Engineer: The starting design is an antibody Fv against a DUF982 domain-containing protein from Phyllobacterium.

Target: MRDLPFPYVTIETEQLGGTRNISSVEEAADFLEMYWPIKKGEKFVEAKQACIEALEGKIMCTAARSAFIEAAKEADIYVAEKRL

Starting design: VH: QVQLQQSDAELVKPGASVKISCKASGYTKTGNRMHWAKQKPEQGLEWIGYINLNSGTIKYNEKFKGKATLTADKSSSTAYMQLNSLTSEDSAVYFCKRTGDDHWGQGTTLTVSS VL: DIQMTQSPASLSVSVGETVTITCRASENVGLNLAWYQQKQGKSPQLLVYAVSKLADGVPSRFSGSGSGTQYSLKINSLQSEDFGSYYCQHSADTPYTFGGGTRLEIK

This is the structural model for those sequences.
Amino acid sequence: MRDLPFPYVTIETEQLGGTRNISSVEEAADFLEMYWPIKKGEKFVEAKQACIEALEGKIMCTAARSAFIEAAKEADIYVAEKRL
Amino acid sequence: QVQLQQSDAELVKPGASVKISCKASGYTKTGNRMHWAKQKPEQGLEWIGYINLNSGTIKYNEKFKGKATLTADKSSSTAYMQLNSLTSEDSAVYFCKRTGDDHWGQGTTLTVSS
Amino acid sequence: DIQMTQSPASLSVSVGETVTITCRASENVGLNLAWYQQKQGKSPQLLVYAVSKLADGVPSRFSGSGSGTQYSLKINSLQSEDFGSYYCQHSADTPYTFGGGTRLEIK
Repeated sequence: MRDLPFPYVTIETEQLGGTRNISSVEEAADFLEMYWPIKKGEKFVEAKQACIEALEGKIMCTAARSAFIEAAKEADIYVAEKRL
Repeated sequence: QVQLQQSDAELVKPGASVKISCKASGYTKTGNRMHWAKQKPEQGLEWIGYINLNSGTIKYNEKFKGKATLTADKSSSTAYMQLNSLTSEDSAVYFCKRTGDDHWGQGTTLTVSS
Repeated sequence: DIQMTQSPASLSVSVGETVTITCRASENVGLNLAWYQQKQGKSPQLLVYAVSKLADGVPSRFSGSGSGTQYSLKINSLQSEDFGSYYCQHSADTPYTFGGGTRLEIK
């Protein structure tokens, strides 16, 4: 299983009832591909690549999580994250 | 119970400006974006833009830049849309809708009449 | 801008019939597609989100499907309360454009 869990990140979505907690690299990758509100931007591209690399075992899942948070802020959908 | 209450219908002359309000009450756990849409009589819906009530970020449909100005008062949970240089083409019902709500505001009818 | 082409523009049908309304997007919108129902004189209400998820309280006779650029709303066994207008809307990229709408009228 390539889920690669991480402490949740809460994001805003139009299509999923307002907010959603994303708690794995696989979930983040799916969201970036299927649900992202603005499919462009430096942090969006970096987050897609980071999720791929984490699923391939090349970087830590926490690095992909950090990239996902930055992409969410760029797209203006970031709400909160679970404190470590 | 969450509700979006819009300001009353407006009858105005061409060239004037109007400011429509949308107040959220009972809100606890939904999205931060307040969207606005236009619907002319017996016509479809046009997306105007949104304002993020938390961050203040605004996105406009390019068609409405210069016509509409979105603002918000975070302390009162109220969003505003100002429409400038009104013409008969601006006569419509204007709706607000918050991300995550199943229901829209009740609509504000704007009539621009010479 | 992503264009949403909705068809048919209007449809006259009887209670008990099944209808399909379609929306075509000018580019891939993924799961960022919703359907709204608007009864005459009322505000729109969310019917379907994420292509196929029913909003709370929406009867199971409604179903959404599609992917990529082609999306459909199906209404099985129409009821009298289903008459009104239907709109698709994407949320893939701003502007979040609506389809042109479908007016569903009693025959």

How does it sit?

Analyst: Poses and outcomes here are all computed predictions, not measurements. Numbering is sequential along each chain; H: and L: mark the binder's heavy and light chains, and unprefixed residues are the target's. The heavy chain hydrogen-bonds to the acidic Glu12, Glu14 and Asp76, while the light chain rests against Glu14, Gln15, Leu16, Met34 and Tyr35. This design is our first template, the best so far, against which a candidate is judged.

Engineer: What's the verdict on L:A34S with L:S91E?

Analyst: Strongly detrimental, by prediction. L:Ala34 has no steady contact, but L:Ser91 in CDR-L3 lies against Glu14, where another carboxylate would plausibly be repelled. The candidate has no reliable pose to confirm that.

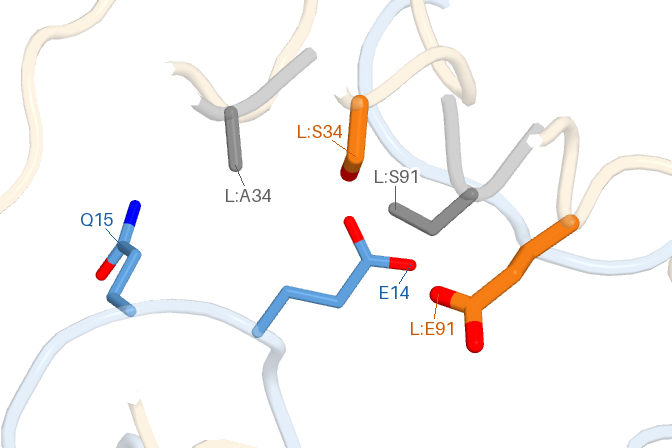
L:S91E and L:A34S near Glu14 and Gln15, with old side chains gray, new ones orange and target residues blue. Only one of the repeated predictions is pictured each time, with dashes for its possible hydrogen bonds; the discussion ignores those that don't recur across predictions.

Engineer: Could H:T57R with H:T99L give a tighter hold?

Analyst: No, a much looser one is predicted. H:Thr57 leans on Asp76, and H:Thr99 in CDR-H3 hydrogen-bonds to Glu14. Leucine cannot supply that side-chain bond, but with no dependable pose, either replacement could be responsible.

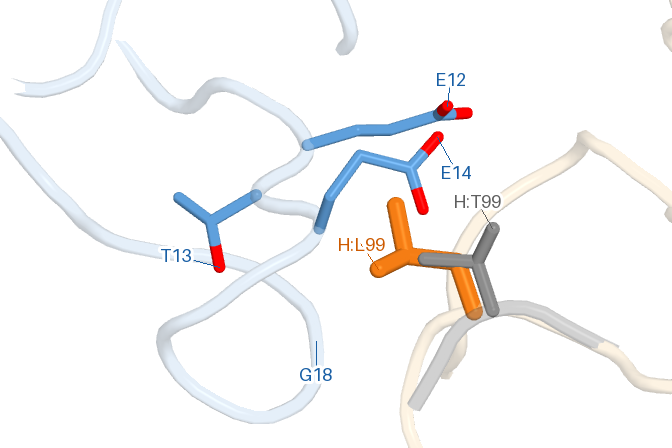
H:T99L near Glu12, Thr13 and Glu14.

Engineer: Do H:R33N and H:T99K make the binder less sticky?

Analyst: Yes, far less in the model. H:Arg33 in CDR-H1 hydrogen-bonds with Glu12 and the backbones of Ala75 and Asp76. Asparagine lacks its reach and charge, and lysine at H:99 apparently doesn't compensate. The placement becomes uncertain.

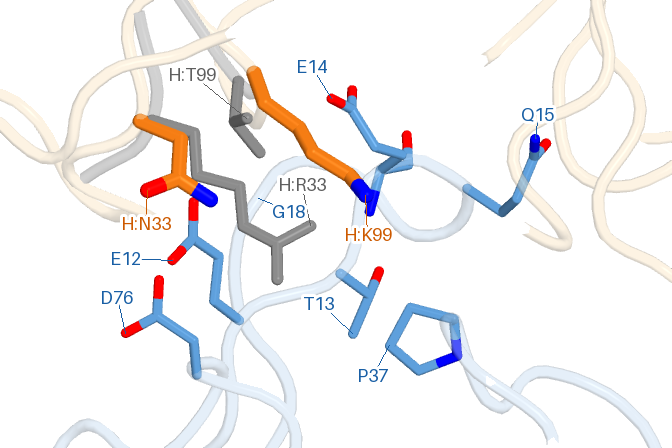
H:R33N and H:T99K laid onto the template's pose, near Glu12, Glu14 and Asp76.

Engineer: Is H:G31S with H:Y50P an upgrade or a downgrade?

Analyst: A large predicted downgrade, with no trustworthy pose. H:Gly31 only grazes Glu12 and Gly18, and H:Tyr50 grazes Asp76, so contacts explain little. Proline might distort the base of CDR-H2.

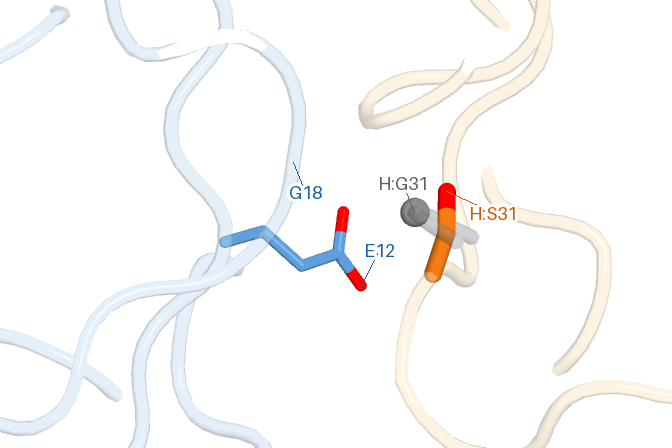
H:G31S near Glu12 and Gly18.

Engineer: Do L:L33F, L:A34G, L:S91R and L:D93F improve recognition?

Analyst: No, predicted recognition worsens. The first two positions have no steady contact, and L:Asp93 brushes Pro37, Ile38 and Lys40. Arginine at L:91 might seem to suit Glu14, but the pose is unresolved and four replacements obscure the cause.

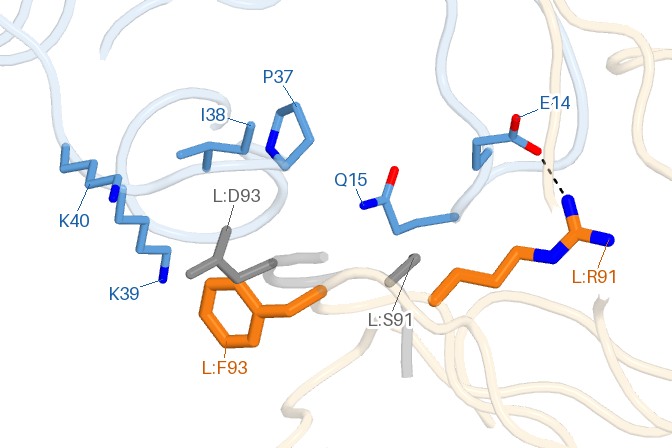
L:S91R and L:D93F near Glu14, Pro37, Ile38 and Lys40.

Engineer: Would you keep or drop H:D102N, L:N32F, L:A92S and L:T94V?

Analyst: Drop them; modelled binding suffers. Only L:Asn32 in CDR-L1 has a firm contact, against Gln15. A phenyl ring may fit poorly there, though no convincing pose emerges.

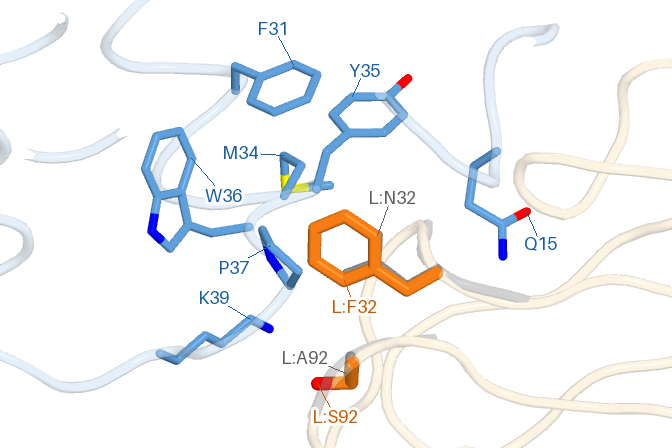
L:N32F and L:A92S laid onto the template's pose, near Gln15, Tyr35 and Pro37.

Engineer: Your verdict on L:N32I with L:S91N?

Analyst: Detrimental in the prediction, without a settled pose. These positions touch Gln15 and Glu14, respectively. Every departure from L:Ser91 has fared worse, hinting at limited room, though none comes alone.

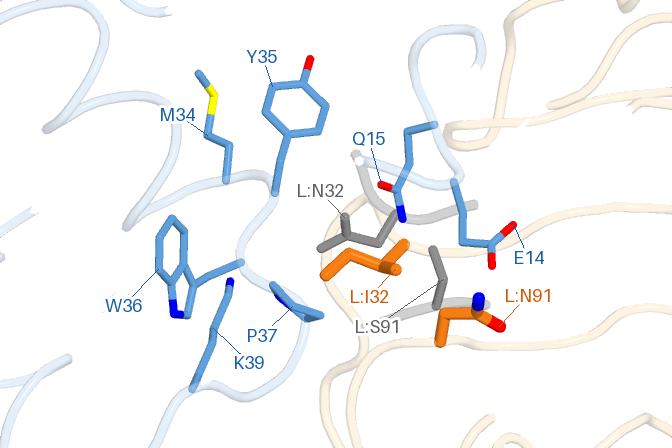
L:N32I and L:S91N near Glu14, Gln15 and Tyr35.

Engineer: Could L:N32L with L:Y96R tighten the hold?

Analyst: Yes, the predicted hold is much tighter. L:Leu32 nestles against Glu14, Tyr35 and Trp36 instead of Gln15. L:Tyr96 had no steady contact, whereas arginine forms a salt bridge with Glu14. H:Arg33 also pairs with Glu14, giving up its backbone bonds to Ala75 and Asp76, while H:His35 loses its Glu14 bond. Flanking that acid with positive charges probably helps. This becomes the template.

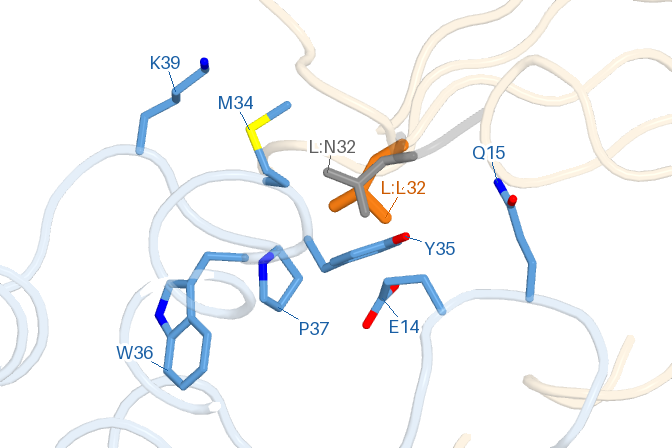
L:N32L near Glu14, Tyr35 and Trp36.

Engineer: With H:G31E, H:R33Q, L:A34F and L:Y49S, is it less sticky?

Analyst: Yes, much less, as computed. Neutral H:Gln33 trades salt bridges with Glu12 and Glu14 for a hydrogen bond to Asp76's backbone, a likely cost. L:Ser49 bonds to Gln15's backbone but loses tyrosine's packing against Gln15 and Leu16. L:Phe34 gains contact with Glu14 and Gln15, and H:31 still just skims Glu12.

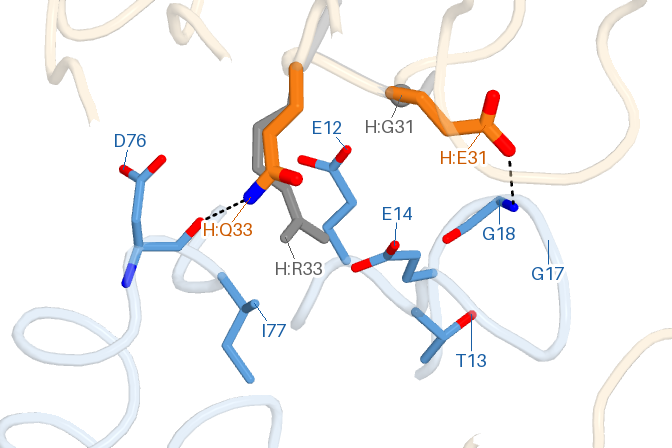
H:R33Q and H:G31E near Glu12, Glu14 and Asp76.

Engineer: H:G100P with L:L32I: upgrade or downgrade?

Analyst: A steep downgrade in the model, with no credible pose. H:Gly100 shares a backbone hydrogen bond with Gly17, which proline, rigid and lacking an amide hydrogen, could disrupt. Isoleucine's early branch may also fit worse against Tyr35 and Trp36.

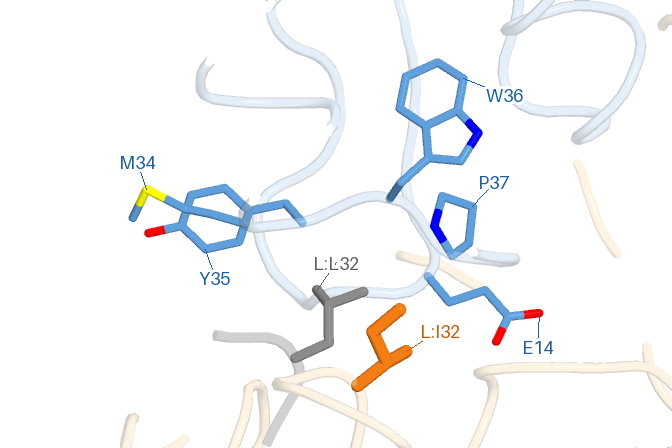
L:L32I near Glu14, Tyr35 and Trp36.

Engineer: Do H:T30E, H:T99N, L:L32N and L:T94I improve recognition?

Analyst: Yes, predicted recognition improves. The restored L:Asn32 touches Glu14 and Tyr35, and its amide suits the backbones of Tyr35 and Trp36, hydrogen-bonding to both. H:Asn99 shifts from Glu14 to bond with Glu12 and Thr13's backbone. L:Ile94 finds hydrophobic contact with Ile38, H:Glu30 skims Gly17 and Gly18, and L:Arg96 adds a bond to Pro37's backbone. Credit can't be divided, and all four enter the template.

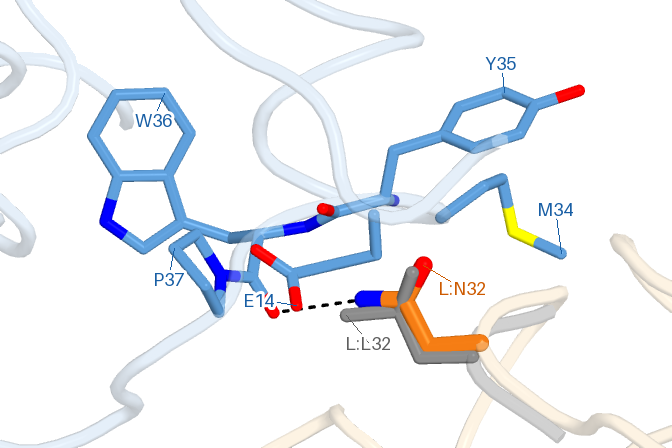
L:L32N near Glu14, Tyr35 and Trp36.

Engineer: Keep or drop L:Y49F with L:D93Y?

Analyst: Drop them; binding is expected to suffer. Framework L:Phe49 preserves the packing against Gln15 and Leu16. L:Tyr93 still touches Lys39, but loses aspartate's salt bridge with Lys40 and bonds to the Pro37 and Lys39 backbones. That basic loop probably prefers the acid.

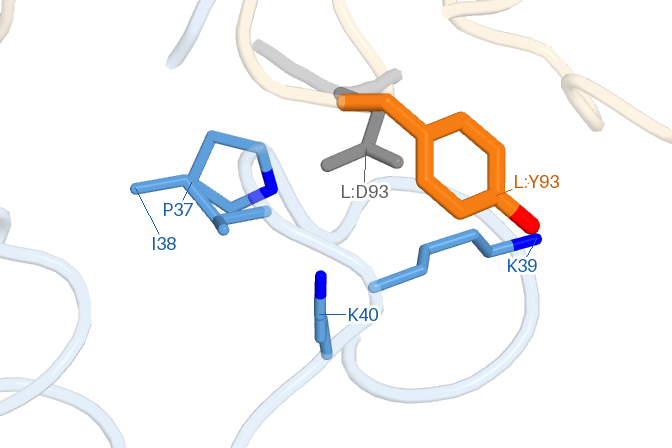
L:D93Y near Pro37, Lys39 and Lys40.

Engineer: And the verdict on L:V29T with L:N32Y?

Analyst: Predicted to be severely detrimental, with no reliable placement. L:Val29 hardly reaches Lys39, while L:Asn32 bonds to the Tyr35 and Trp36 backbones. As with phenylalanine earlier, a ring may be too bulky there.

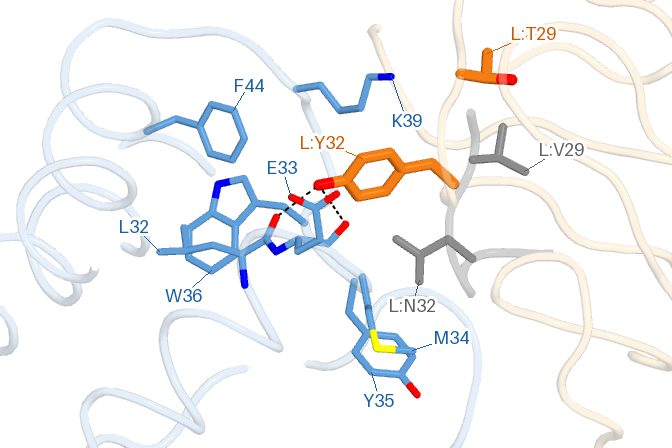
L:N32Y and L:V29T near Tyr35, Trp36 and Lys39.

Engineer: Could H:N99P with L:G30K give a tighter hold?

Analyst: Yes, the modelled hold is tighter. L:Gly30 merely brushed Met34; lysine lies against it and reaches the helix residue Glu33, forming a salt bridge and bonding to its backbone. H:Pro99 gives up asparagine's hydrogen bonds but stays against Glu12. The new charge pair may outweigh that loss, or proline may steady the loop. Both join the template.

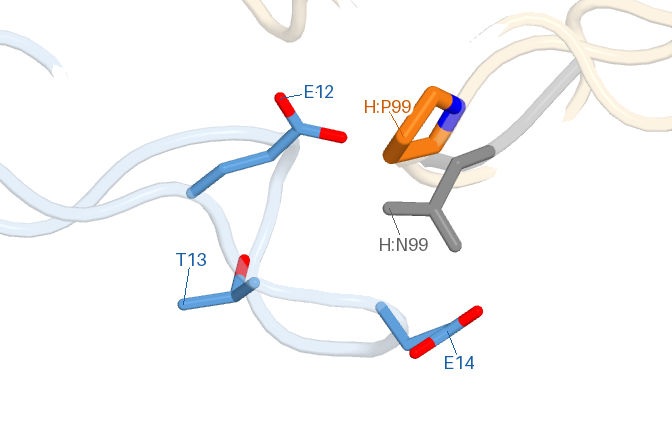
H:N99P near Glu12, Thr13 and Glu14.

Engineer: Do L:L33N and L:R96M make it less sticky?

Analyst: Yes, far less by prediction. L:33 has no steady contact either way, though a polar residue could unsettle CDR-L1. Uncharged L:Met96 scarcely touches Glu14, losing the salt bridge and the bond to Pro37's backbone. New Glu14 contacts from H:Pro99 and H:Gly100 apparently don't compensate.

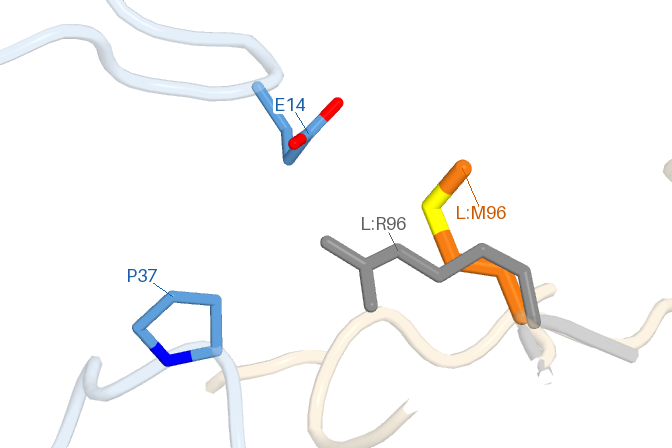
L:R96M near Glu14 and Pro37.

Engineer: Which design comes out best?

Analyst: The template carrying H:T30E, H:T99P, L:G30K, L:T94I and L:Y96R. It is predicted to bind far better than the start, with a confidently modelled interface in which H:Glu30 also hydrogen-bonds to Thr19.

Final design: VH: QVQLQQSDAELVKPGASVKISCKASGYTKEGNRMHWAKQKPEQGLEWIGYINLNSGTIKYNEKFKGKATLTADKSSSTAYMQLNSLTSEDSAVYFCKRPGDDHWGQGTTLTVSS VL: DIQMTQSPASLSVSVGETVTITCRASENVKLNLAWYQQKQGKSPQLLVYAVSKLADGVPSRFSGSGSGTQYSLKINSLQSEDFGSYYCQHSADIPRTFGGGTRLEIK

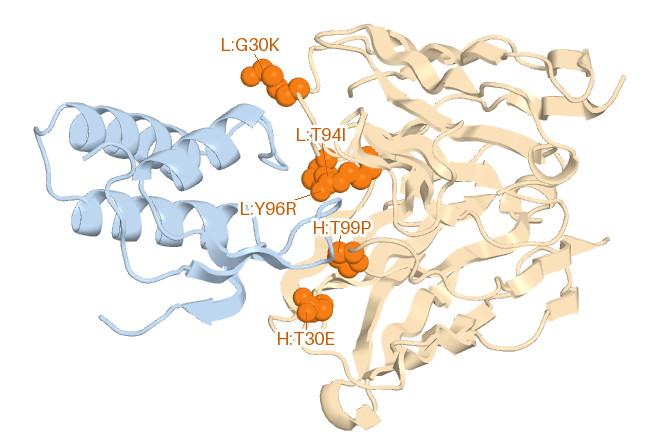
The final complex, with the target pale blue, the binder pale orange and side chains that differ from the start as orange spheres.

Engineer: So what does this target want from a binder?

Analyst: The predictions favor long, positive side chains facing its acids: H:Arg33 for Glu12 and Glu14, L:Arg96 for Glu14, and L:Lys30 for Glu33. They favor an acid at L:93 beside Lys39 and Lys40, an aromatic at L:49 over Gln15 and Leu16, and hydrogen-bond donors at H:50 and H:52 for Asp76. L:32 appears to suit asparagine or leucine against Tyr35, and H:99 accepts a compact asparagine or proline beside Glu12.

They argue against removing either arginine, enlarging L:Ser91, placing rings or isoleucine at L:32, and putting proline at H:50 or H:100. Since every candidate combines replacements, these preferences remain inferences.